Q: The target is a DUF4143 domain-containing protein from Hyphomicrobiales: MSPEDLVRFFHQRRFPLTDEKYLQTRIEEVFTAEGIAFEREVRLSSKDIIDFIVDGDIGIEVKIKGGKRNIYDQVSRYCAHDRIKSVVLLTAVSMGFPPEIDGKSCYVASLGRGWL

The starting antibody Fv, with chains H: and L: each numbered sequentially, is: VH: EVQLVESGGGLVQPGGSLRLSCAASGFTVSDYEMNWVRQAPGKGLEWVGEIQSKTYGSTTHYAESVKGRFTISRDDSKNSLYLQMNSLKTEDTAVYYCARKEIIYDDGFIFPGGFDPWGQGTTVTVSS VL: DIVMTQTPLSLSVTPGQPASISCKSSQSLVDSDGDIYLNWVLQKPGQSPQRLIYENSNRASGVPDRFSGSGSGTDFTLKISRVEAEDVGVYYCMQDFLGTTFGQGTKLEIK

A: All structures and outcomes here come from computer prediction, not laboratory measurement.

Q: What comes of G to Y at position H:108, I to Y at H:110 and D to R at L:33?

A: The start has no reliable pose, so its contacts are unknown. The predicted effect is negative, and the start remains the running best. The variant cannot be placed reliably either, so contacts offer no explanation.

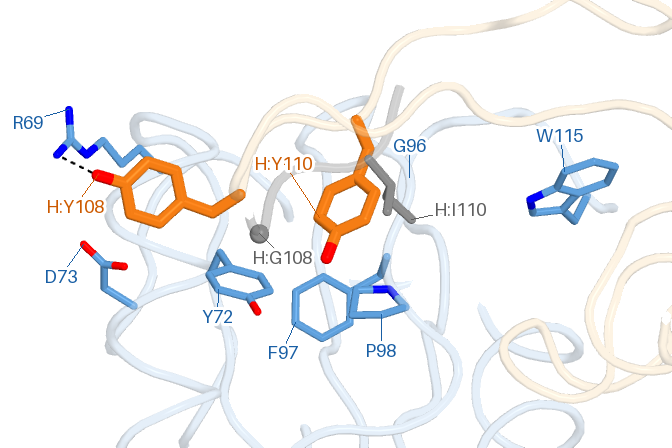
The H:110 and H:108 mutations with target R69, Y72 and D73, showing old side chains in gray, new ones in orange and target residues in blue. Each close-up shows one of several predicted models, with close polar atoms joined by dashes; the text counts only contacts that most of the models share.

Q: What about E to A at position H:33, Q to R at H:52 and K to G at H:101?

A: Again there are no known contacts to begin from. Predicted binding is weaker, so these mutations are dropped. The pose stays uncertain, as does the cause.

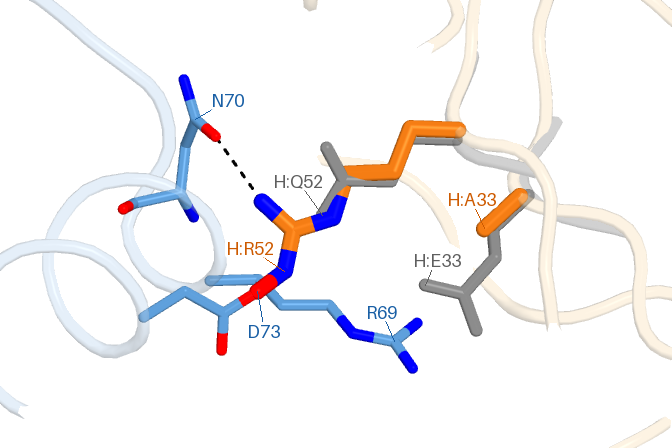
The H:52 and H:33 mutations with target R69, N70 and D73.

Q: And T to A at position H:55, G to I at H:57 and D to E at H:107?

A: Against the unplaced start, this design is predicted to bind far more tightly and becomes the running best. H:A55 lies against target P99 and forms a backbone-to-backbone hydrogen bond with V108, on a target strand. H:I57 rests on target helix residues E4 and V7, while H:E107 has no consistent partner. Isoleucine offers nonpolar surface that glycine lacks, and a small alanine may let the backbones meet, but neither can be credited alone.

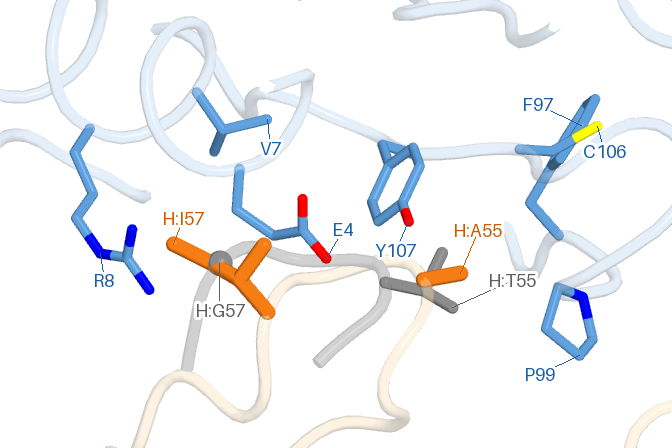
The H:55 and H:57 mutations with target E4, V7 and P99.

Q: How does it fare with V to I at position H:29, A to S at H:55 and Y to Q at H:56?

A: H:V29 has no regular contact, and H:A55 meets target P99 and V108. H:Y56 leans on target V108 and hydrogen-bonds to the backbone of target M95. The predicted effect is strongly negative, and no dependable pose remains. Losing the ring or putting a hydroxyl beside proline could be responsible.

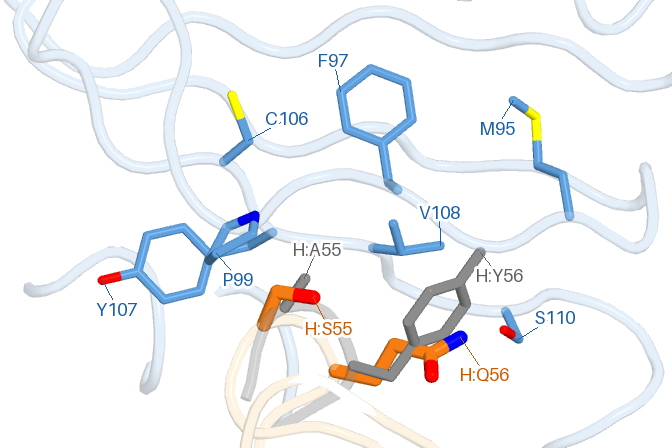
The H:55 and H:56 mutations with target M95, P99 and V108.

Q: What about I to D at position H:57 alone?

A: H:I57 covers target E4 and V7. Replacing it is expected to hurt greatly, and the binder loses its defined placement. Aspartate probably suits this patch poorly because it removes nonpolar packing against the valine and brings a negative charge near the glutamate.

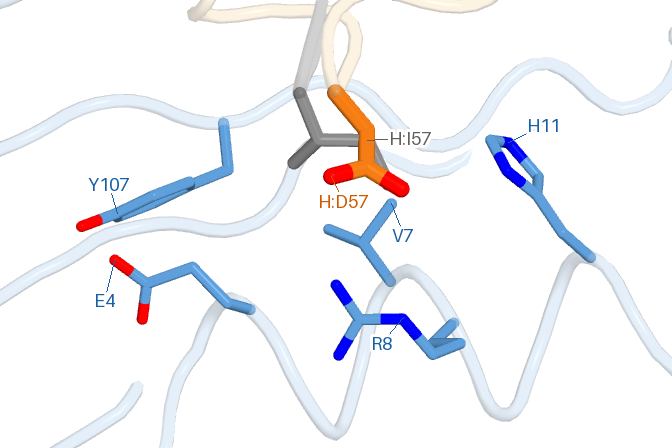
The H:57 mutation with target E4, V7 and R8.

Q: What follows from E to K at position H:33, Y to M at H:56 and I to Y at H:110?

A: H:E33 has no stable partner, H:Y56 engages target M95 and V108, and H:I110 sits against target Y72. Predicted binding is much weaker, with no trustworthy pose. Methionine is nonpolar but lacks tyrosine's ring and hydroxyl, and the new tyrosine may crowd the target helix. The charge reversal could also contribute.

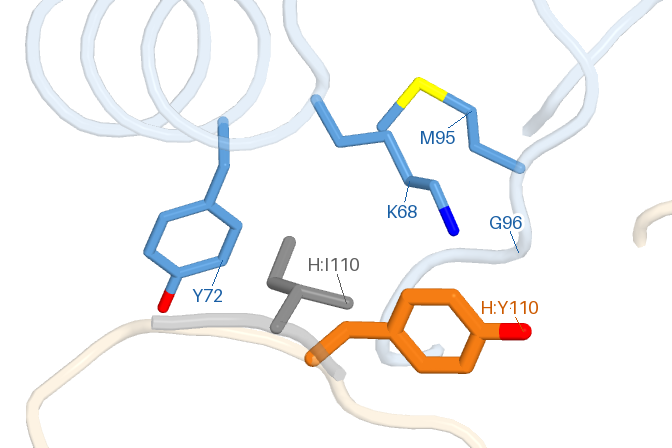
The H:110 mutation with target K68 and Y72.

Q: And Y to I at position H:56, I to K at H:110 and D to Q at L:33?

A: The heavy-chain residues make the contacts just described. L:D33 nestles against target G67, K68 and R69, forming salt bridges with the latter two and hydrogen bonds to their backbone. This design is predicted to bind far more weakly, and its placement is unclear. Removing an acid while adding a lysine near that basic patch plausibly spoils the charge match, on top of the tyrosine's loss.

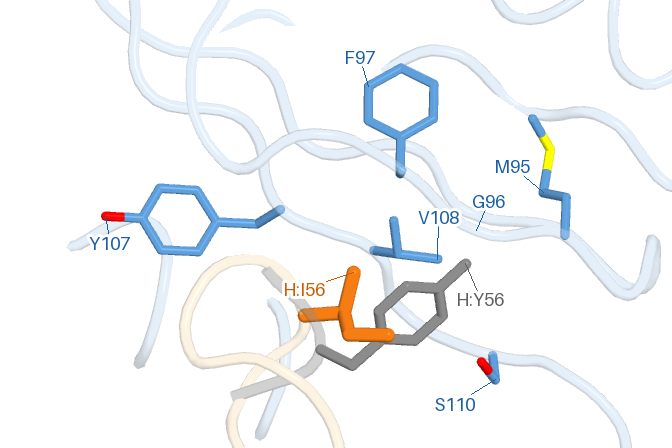
The H:56 mutation with target M95 and V108.

Q: What about Y to Q at position H:56, I to G at H:57 and N to V at L:56?

A: H:Y56 and H:I57 together reach target M95, V108, E4 and V7, whereas L:N56 has no lasting contact. The combination is expected to hurt badly and yields no clear pose. Stripping two neighboring packing groups from CDR-H2 is the likeliest reason.

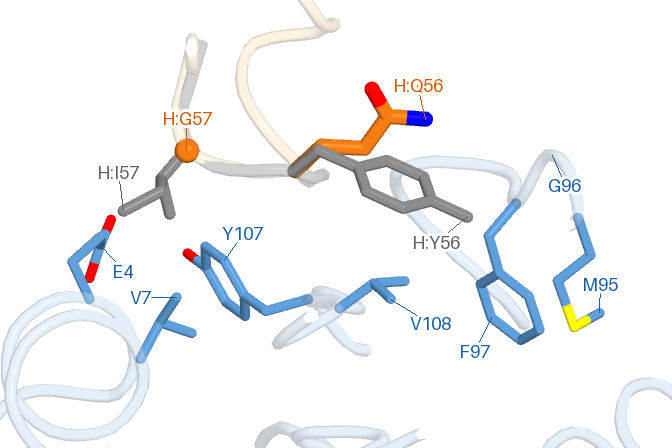
The H:56 and H:57 mutations with target E4, V7, M95 and V108.

Q: How about A to W at position H:55, I to N at H:103 and Y to F at H:105?

A: H:A55 adjoins target P99 and V108, and H:I103 touches target G96. H:Y105 lies on target F97 and P98 and hydrogen-bonds to the F97 backbone. The predicted effect is sharply negative, leaving the pose unresolved. Tryptophan may be too bulky, asparagine may pack poorly, and phenylalanine has no hydroxyl to offer, but their shares cannot be separated.

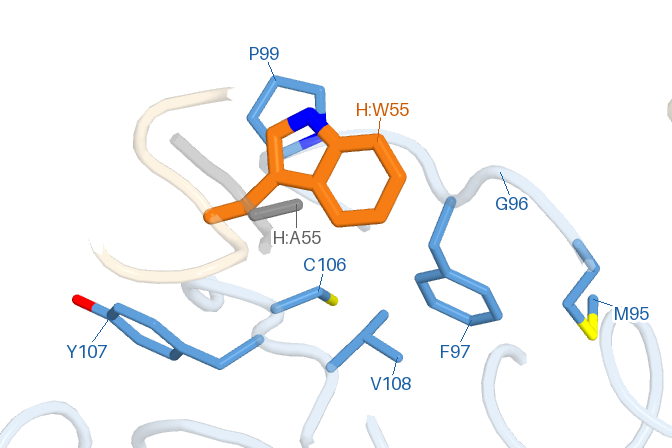
The H:55 mutation with target F97, P99 and V108.

Q: And Y to N at position H:56, with D to N at both L:33 and L:35?

A: H:Y56 contacts target M95 and V108, and both aspartates form salt bridges with target K68 and R69. Predicted binding is far weaker, with no credible placement. Asparagine keeps aspartate's shape without its charge, which suggests the salt bridges matter, though the missing tyrosine might explain the result by itself.

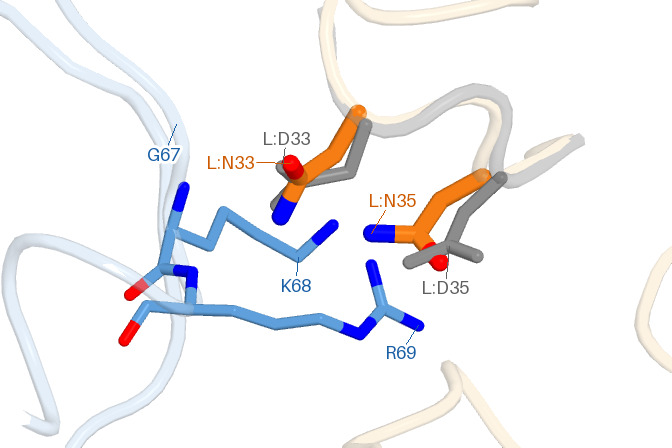
The L:33 and L:35 mutations with target G67, K68 and R69.

Q: What does E to W at position H:50 do?

A: H:E50 forms a salt bridge with target R113. The mutation is expected to hurt a great deal, so the running best is still the third design. Tryptophan finds no consistent partner, although L:Y37 gains a hydrogen bond to target K68. That apparently cannot offset the lost charge pair or the added bulk.

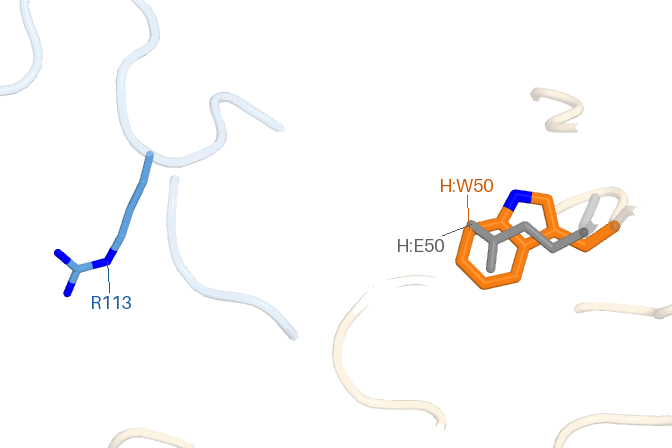
The H:50 mutation with target R113.

Q: And S to G at position H:58?

A: H:S58 makes no persistent contact with the target. The predicted effect is positive, and this design becomes the running best. Glycine makes none either, so contacts do not explain the gain. Its flexible backbone might help the neighboring CDR-H2 residues settle.

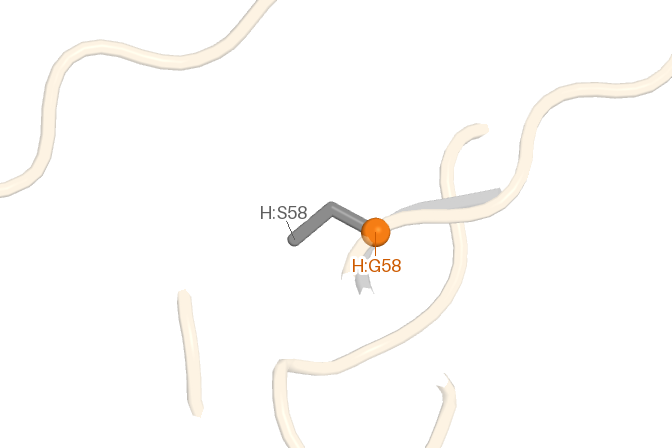
The H:58 mutation, with no target residue near enough to draw.

Q: What about K to R at position H:54, F to M at H:109 and F to L at H:111?

A: H:K54 rests on target P99, while H:F109 presses against target R69 and H:F111 only grazes it. Predicted binding is stronger, and all three mutations join the running best. H:R54 still meets P99, and H:M109 and H:L111 just brush R69. No new contact accounts for this, though smaller side chains may fit CDR-H3 more easily.

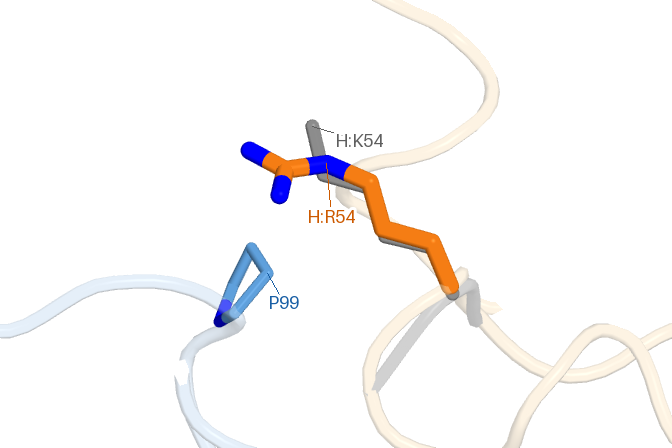
The H:54 mutation with target P99.

Q: And Y to V at position H:56, G to E at H:108 and L to Q at L:98?

A: H:Y56 still holds target M95 and V108. H:G108 skims target R69 and D73, and L:L98 lightly touches target R113. This design is predicted to bind much more weakly and has no reliable pose. Valine cannot replace tyrosine's reach or hydroxyl, and glutamate may strain the loop or repel D73.

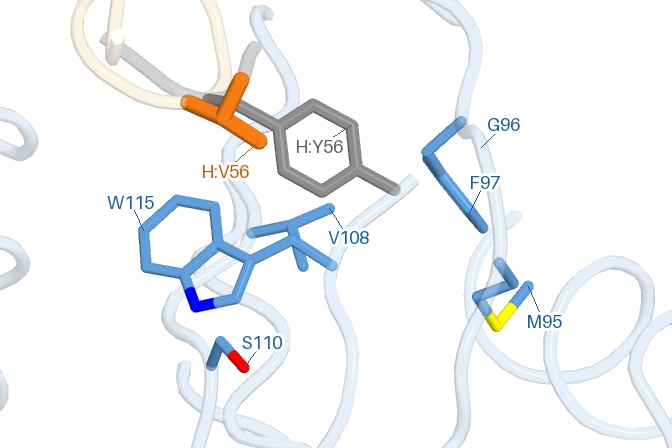
The H:56 mutation with target M95, F97 and V108.

Q: Which design comes out best overall?

A: It is the thirteenth, carrying H:R54, H:A55, H:I57, H:G58, H:E107, H:M109 and H:L111. Its predicted binding is far stronger than the start's, with moderate confidence in the modelled interface.

Its sequence is: VH: EVQLVESGGGLVQPGGSLRLSCAASGFTVSDYEMNWVRQAPGKGLEWVGEIQSRAYIGTTHYAESVKGRFTISRDDSKNSLYLQMNSLKTEDTAVYYCARKEIIYDEGMILPGGFDPWGQGTTVTVSS VL: DIVMTQTPLSLSVTPGQPASISCKSSQSLVDSDGDIYLNWVLQKPGQSPQRLIYENSNRASGVPDRFSGSGSGTDFTLKISRVEAEDVGVYYCMQDFLGTTFGQGTKLEIK

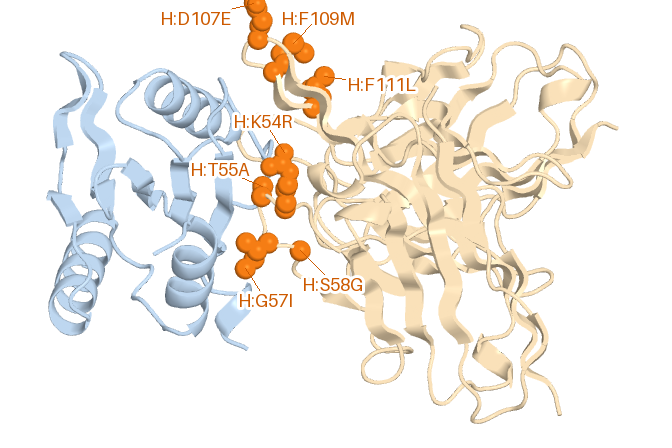
The final complex, with the target pale blue, the binder pale orange and side chains that differ from the start as orange spheres.

Q: What does this target want from a binder?

A: The predictions favor close packing alongside matched charges. In CDR-H2, that means a small H:55 whose backbone pairs with target V108, tyrosine at H:56 reaching target M95, and a nonpolar H:57 on target E4 and V7, with glycine at H:58. H:D31 and H:R54 lie against target P99, H:I103 and H:Y105 cover the target loop from G96 to P98, and nonpolar H:I110 meets target K68 and Y72. Acids at L:31, L:33 and L:35 complement the target's K68 and R69 patch.

The clearest things to avoid are aspartate at H:57 and tryptophan in place of H:E50, each strongly disfavored on its own. Replacing H:Y56, enlarging H:A55, swapping H:I110 for tyrosine or lysine, and neutralizing L:D33 or L:D35 also look risky, though those mutations appear only in combinations.